The target is the doublecortin domain of human doublecortin domain-containing protein 2: CTIFLIANGDLINPASRLLIPRKTLNQWDHVLQMVTEKITLRSGAVHRLYTLEGKLVESGAELENGQFYVAVGRDKFKKLPYS

The starting antibody Fv, with heavy (HC) and light (LC) chains each numbered sequentially: VH: EVQLVESGGGLVQPGGSLRLSCAASGFTSISGSMNWVRQAPGKGLEWVGEIEKLGDKITTHYAESVKGRFTISRDDSKNSLYLQMNSLKTEDTAVYYCARFPLLAGLPSSPEEKIDPWGQGTTVTVSS VL: DIVMTQTPLSLSVTPGQPASISCKSSQSKDDGNGQDWINWVLQKPGQSPQRLIYEASKRDSGVPDRFSGSGSGTDFTLKISRVEAEDVGVYYCMQLQDPITFGQGTKLEIK

A model of the two together, with the target as the first chain:
Amino acid sequence: CTIFLIANGDLINPASRLLIPRKTLNQWDHVLQMVTEKITLRSGAVHRLYTLEGKLVESGAELENGQFYVAVGRDKFKKLPYS
Amino acid sequence: EVQLVESGGGLVQPGGSLRLSCAASGFTSISGSMNWVRQAPGKGLEWVGEIEKLGDKITTHYAESVKGRFTISRDDSKNSLYLQMNSLKTEDTAVYYCARFPLLAGLPSSPEEKIDPWGQGTTVTVSS
Amino acid sequence: DIVMTQTPLSLSVTPGQPASISCKSSQSKDDGNGQDWINWVLQKPGQSPQRLIYEASKRDSGVPDRFSGSGSGTDFTLKISRVEAEDVGVYYCMQLQDPITFGQGTKLEIK
Repeated sequence: CTIFLIANGDLINPASRLLIPRKTLNQWDHVLQMVTEKITLRSGAVHRLYTLEGKLVESGAELENGQFYVAVGRDKFKKLPYS
Repeated sequence: EVQLVESGGGLVQPGGSLRLSCAASGFTSISGSMNWVRQAPGKGLEWVGEIEKLGDKITTHYAESVKGRFTISRDDSKNSLYLQMNSLKTEDTAVYYCARFPLLAGLPSSPEEKIDPWGQGTTVTVSS
Repeated sequence: DIVMTQTPLSLSVTPGQPASISCKSSQSKDDGNGQDWINWVLQKPGQSPQRLIYEASKRDSGVPDRFSGSGSGTDFTLKISRVEAEDVGVYYCMQLQDPITFGQGTKLEIK
């Protein structure tokens, strides 16, 4: 599964592309580990993923190939016009 | 059984240093946010700081009252957490607890990721 | 820093009667899906703290169902439907954003 990651609150930098292996999608903590290694947040680790509309993603089964997600640490999701 | 055991507390003069240890057992690995929380005599709980590991990324955060004086570290080969305390003040006198606070959202991968153990505490007294 | 304000700070309850503890945060704790970064912790006399409630309303394993948590946004509540002697101690709410902060504590005693 390939997804595109945007840092929470970031309207400037282009999204980061991440390929998640099928085996890893069943291990949500491992998915968040891969996301954390791929995208840099000022707050550190990525604790949550949201859709662009602000829906919390709770498992790898909810990820859709080619879709965009916002990576969030401990702060609140910022609903912005992400591209 | 999951356990956290603190050690290294004692009596130290103001300006001195002390290193606390927290040994973890019953964990497959020490992942997530590991924390130090202290309690001064007759007072409430006060967060001191954390060290969080997710994948290869390690971050630390500290309460403003200890920033620059305290350092949290971990040793994964020993399943241990440390608190290095320098430039100690009398107001640092407290029982120090280590604790794990699972912070990840979503479906858990294992029962270990839901537990929130606290150690028994170790006493630090800073006095002339 | 997010300030967590507990009321009351002390509570004396006849066994078998209900108890209610309020915790108000200086900032909203909602994350958009109803998950809250709020835990409730009990410190029994002479013991280390232990978690009772996580995510505002979820009971930890082994916690009796007479304990319930509720609330969202800035207002959170811990209720004990029928207080028992073993429930004595100090109850803290805590929020898990950086920096982590605790309420002042509520001491529960038996009348």

All structures and binding effects here are computed predictions, not measurements.

Trial 1 applies HC D56K/P108D, in CDR-H2 and CDR-H3, to a starting design that cannot be placed reliably on the target. Predicted affinity rises, and this becomes the baseline. HC K56 hydrogen-bonds through its backbone to target E37, and HC D108 pairs backbones with target W28. Removing an acid near E37 could help, as could replacing proline, which lacks an amide hydrogen, but neither is tested alone.

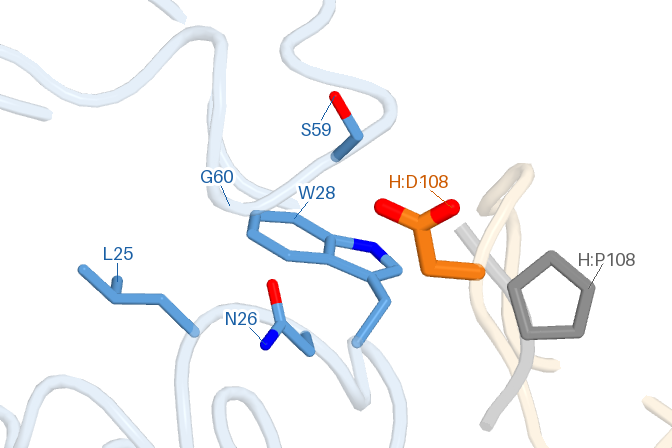
HC P108D near target N26 and W28, with the old side chain gray, the new one orange and the target blue. The close-ups each come from a single predicted structure, whose polar contacts are dashed; the description keeps to bonds found in a majority of the models.

Trial 2 combines HC K57V with LC G32P/N33Y. HC K57 rests against target T36 and G44; in CDR-L1, G32 has no lasting contact and N33 grazes target G54. The calculation favors the set, which is carried forward. HC V57 keeps the same partners and LC P32 remains unengaged, while LC Y33 lies against target Y50 and L56 and hydrogen-bonds to the L56 backbone. That added surface may contribute, though the credit cannot be divided.

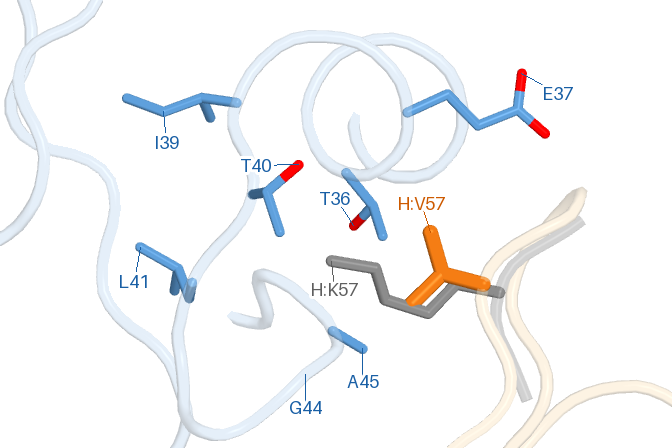
HC K57V beside target T36 and G44.

Trial 3 pairs HC G55N, at a glycine skimming target Q33 and E37, with LC Y33R, which replaces the ring against target Y50 and L56. The result is a large predicted loss. HC N55 bonds to the backbone of target T36 and E37, and LC R33 forms a salt bridge with target E58. However, the binder shifts and HC E52 loses its hydrogen bond to target H47, so the additions may cost a better overall fit.

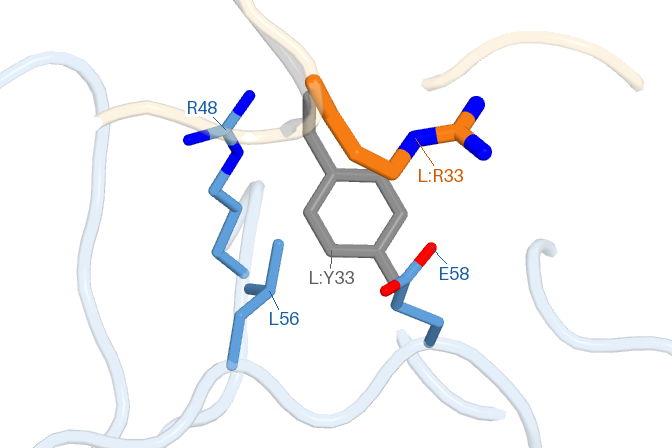
LC Y33R with target R48, L56 and E58.

Trial 4 makes HC K56H and LC Y33M/W37D. The old residues touch target E37, Y50 and L56, and R48 and R74, respectively. Predicted affinity falls sharply. HC H56 retains the backbone bond, LC M33 disengages, and LC D37 pairs with target R48. One salt bridge probably cannot replace the packing of two aromatic rings.

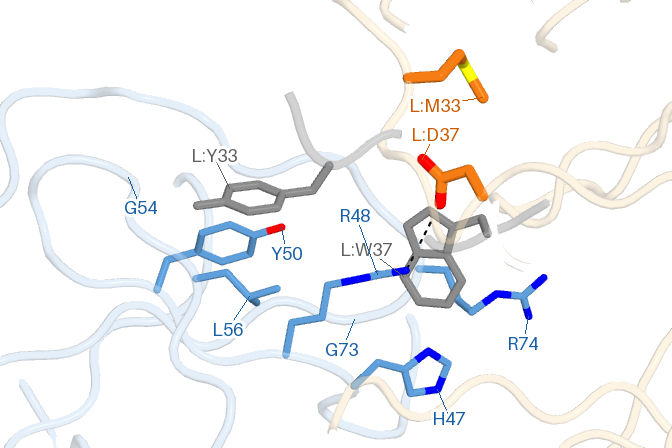
LC Y33M/W37D near target R48, Y50 and R74.

Trial 5 tries HC G55Y/K56H, both beside target E37, with LC D31T, whose aspartate contacts target K76. This is expected to be a much weaker binder. No dependable complex emerges, so contacts cannot explain it. Both sets replacing HC G55 fare badly, hinting that the loop needs glycine's small size or flexibility.

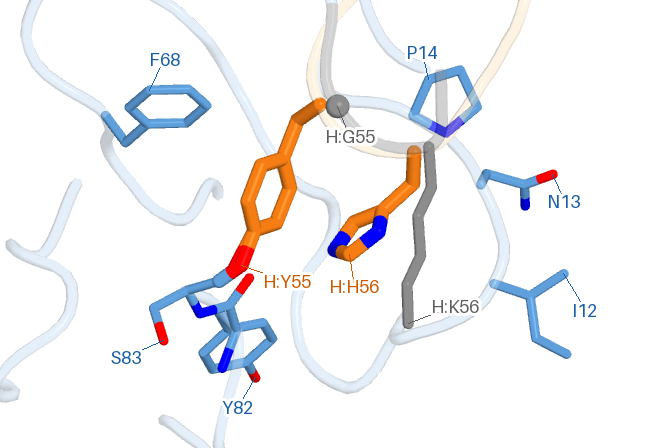
HC G55Y/K56H with target I12, N13, P14 and F68.

Trial 6 is LC I100T, at a CDR-L3 residue that only brushes target R74. It is probably disfavored by the calculation. Threonine is equally peripheral, and although HC S109 loses contact with target D29, there is no clear local cause.

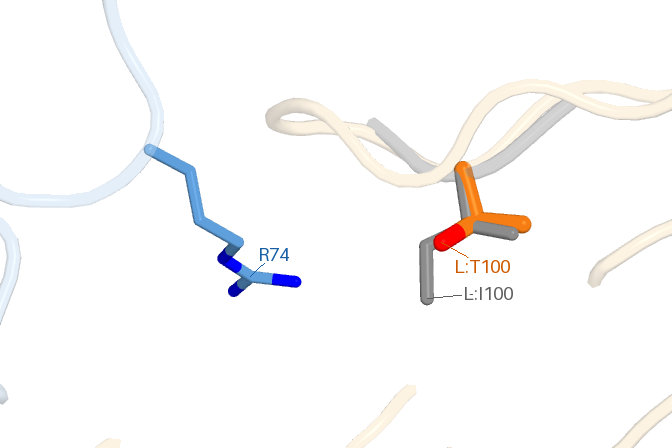
LC I100T beside target R74.

Trial 7, LC Y33T/L96Q, replaces the tyrosine on target Y50 and L56 and a leucine whose backbone bonds to target R74. The pair is predicted to be very damaging. LC Q96 preserves that bond, but LC T33 keeps only the L56 packing. Either the reduced surface or the more polar CDR-L3 could be responsible.

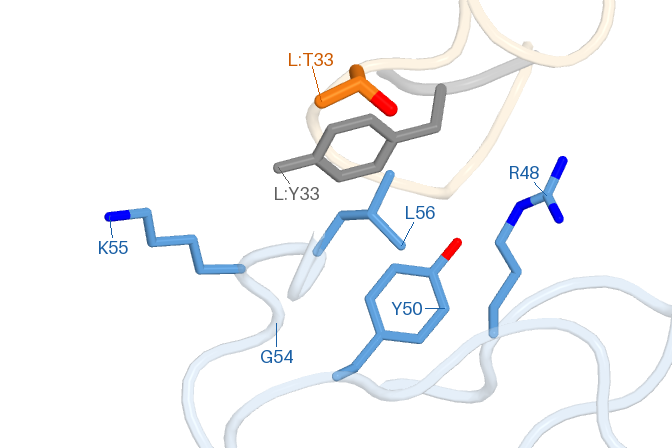
LC Y33T near target Y50 and L56.

Trial 8 joins HC K56L/E113R to LC Q97E. HC K56 contacts target E37, HC E113 sits against the similarly charged target D29, and LC Q97 bonds to the backbone of target R74. Predicted affinity falls steeply, and the binder has no reliable placement. Arginine near D29 looks sensible electrostatically, but its own effect cannot be separated here.

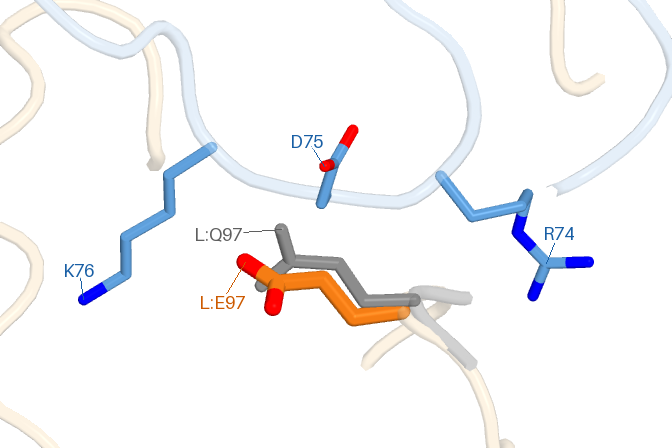
LC Q97E with target R74, D75 and K76.

Trial 9 makes HC G106R/D108W and LC S28T. HC G106 grazes target W28 and E58, HC D108 pairs backbones with W28, and LC S28 just reaches target K76. The set is predicted to be tolerated, without benefit, so the baseline stands. HC R106 forms a salt bridge with target E58 but approaches the positive R48. HC W108 trades the backbone bond for contact with target D29 and L32, and LC T28 hydrogen-bonds to K76. Gains and costs plausibly cancel.

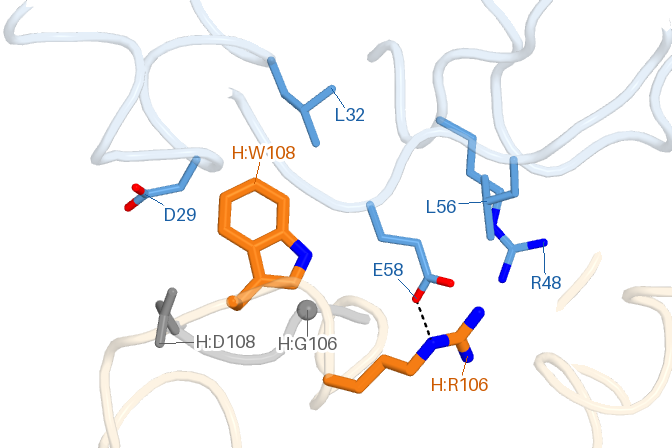
HC G106R/D108W among target D29, L32, R48 and E58.

Trial 10 is HC L107R in CDR-H3, where leucine pairs backbones with target E58 and leans on S59. Predicted affinity rises substantially, giving a new baseline. Arginine keeps the backbone bond and adds salt bridges to target E58 and E62, while HC A105 gains a backbone pairing with target H47. A long, positive side chain seems well matched to these two acids and may also settle the loop.

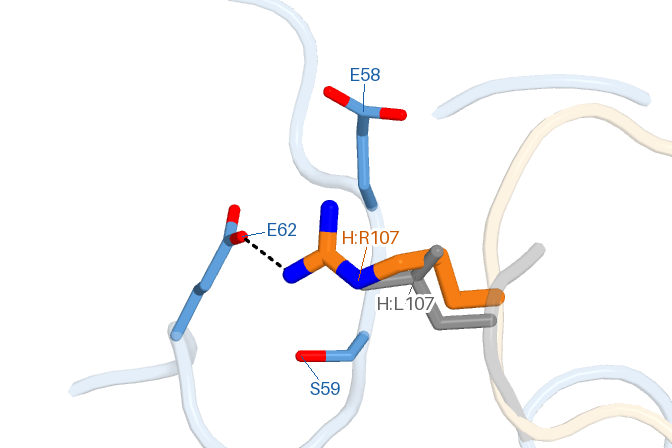
HC L107R with target E58, S59 and E62.

Trial 11, HC E50D, shortens a CDR-H2 acid that forms a salt bridge with target R74. There is a slight predicted gain, and the substitution is kept. The bridge survives, HC T59 and H61 now hydrogen-bond to the backbone of target S43, and H61 also bonds to R74. The shorter side chain may let these neighbors draw closer.

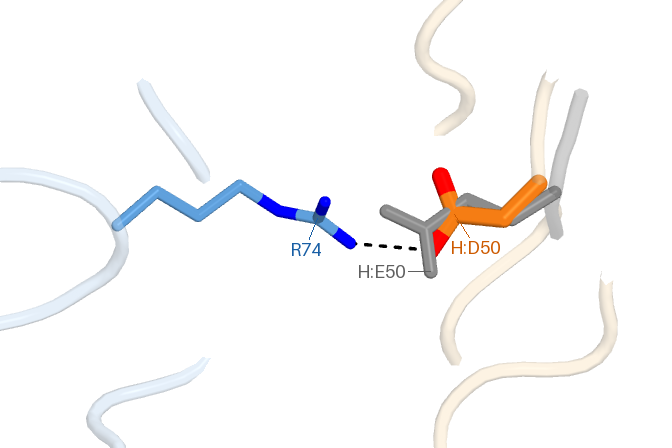
HC E50D beside target R74.

Trial 12 tests LC S28Q at the serine skimming target K76. Predicted affinity is essentially unchanged, and serine stays. Glutamine hardly engages K76 either, suggesting that this edge position contributes little.

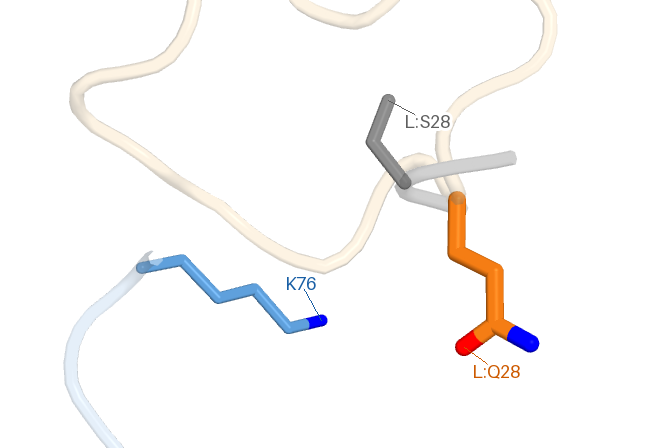
LC S28Q near target K76.

Trial 13 is LC Y33L; in the current baseline, the tyrosine lies against target G54, F77 and K79. The calculation has no real preference, so tyrosine is retained. Leucine settles against target G54, K55 and L56, which suggests that a bulky nonpolar group can serve without being aromatic.

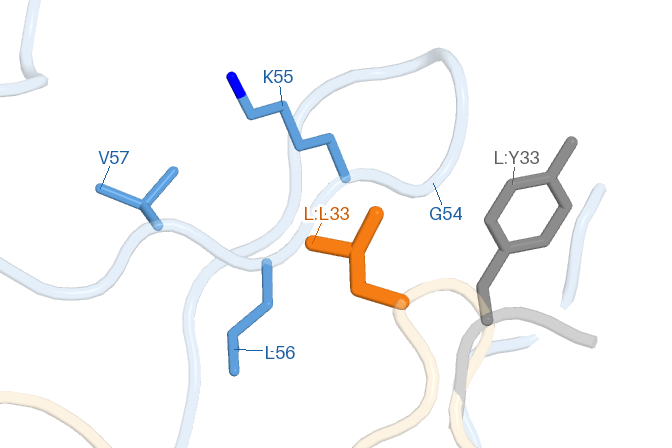
LC Y33L with target G54, K55 and L56.

Trial 14 combines HC D50K/S109R with LC Y33Q, replacing the acid paired with target R74, a serine bonded to the backbone of target D29, and that same tyrosine. The calculation strongly disfavors it. HC R109 contacts target W28 and D29 and LC Q33 finds several hydrogen bonds, but HC K50 puts a positive charge beside R74, and HC E52 loses target H47. Repulsion is a likely contributor, though it is not isolated.

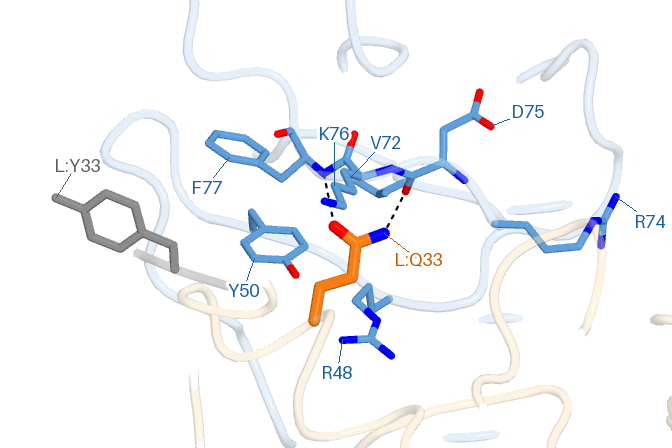
LC Y33Q near target R48, D75, K76 and F77.

Trial 15 makes LC Q97S, shortening a side chain that rests on target K76. Predicted affinity holds about level, and the baseline is unchanged. Serine only brushes target R74, while LC D31 gains a hydrogen bond to target Y50, so small rearrangements may compensate.

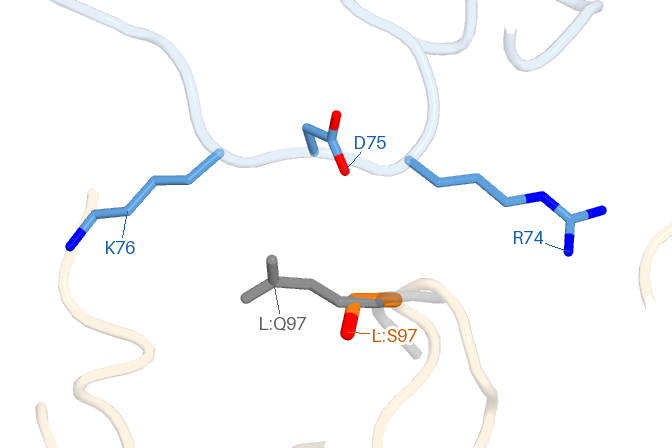
LC Q97S beside target R74, D75 and K76.

The best design comes from trial 11. It carries HC E50D/D56K/K57V/L107R/P108D and LC G32P/N33Y, has a confidently modelled interface, and is expected to be a much stronger binder than the start: VH: EVQLVESGGGLVQPGGSLRLSCAASGFTSISGSMNWVRQAPGKGLEWVGDIEKLGKVITTHYAESVKGRFTISRDDSKNSLYLQMNSLKTEDTAVYYCARFPLLAGRDSSPEEKIDPWGQGTTVTVSS VL: DIVMTQTPLSLSVTPGQPASISCKSSQSKDDPYGQDWINWVLQKPGQSPQRLIYEASKRDSGVPDRFSGSGSGTDFTLKISRVEAEDVGVYYCMQLQDPITFGQGTKLEIK

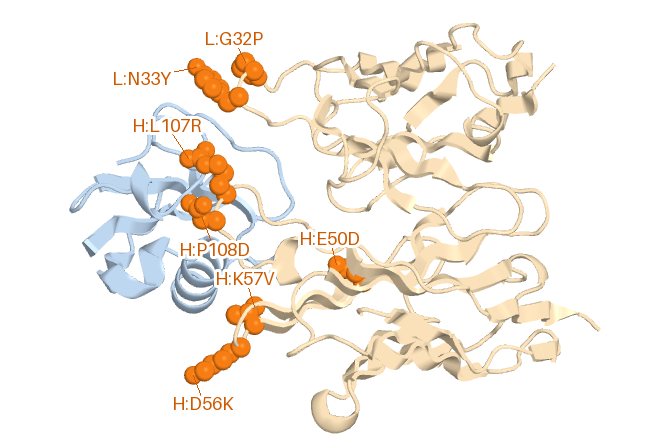
The whole final complex, with the target pale blue, the binder pale orange and side chains that differ from the start as orange spheres.

The predictions favor matching charges at two sites: arginine at HC 107 for target E58 and E62, and an acid at HC 50 for target R74, with aspartate slightly ahead of glutamate. Both preferences rest on single substitutions. Around them, the modelled interface uses HC E52 against target H47 and R74, nonpolar packing from HC L54, V57, L103 and L104, and backbone bonds from HC K56, A105 and D108. Support for HC K56, V57 and D108 comes only from combined substitutions.

On the light chain, the calculations favor keeping W37 against target R48 and R74, with tyrosine or leucine at LC 33, while LC 28 and 97 offer little gain. They argue against a positive charge at HC 50, replacing HC G55 or stripping out both CDR-L1 aromatics, although each warning comes from a combined trial. LC I100 is probably best retained. An extra salt bridge does not ensure a predicted gain when packing is lost or a like charge lies nearby.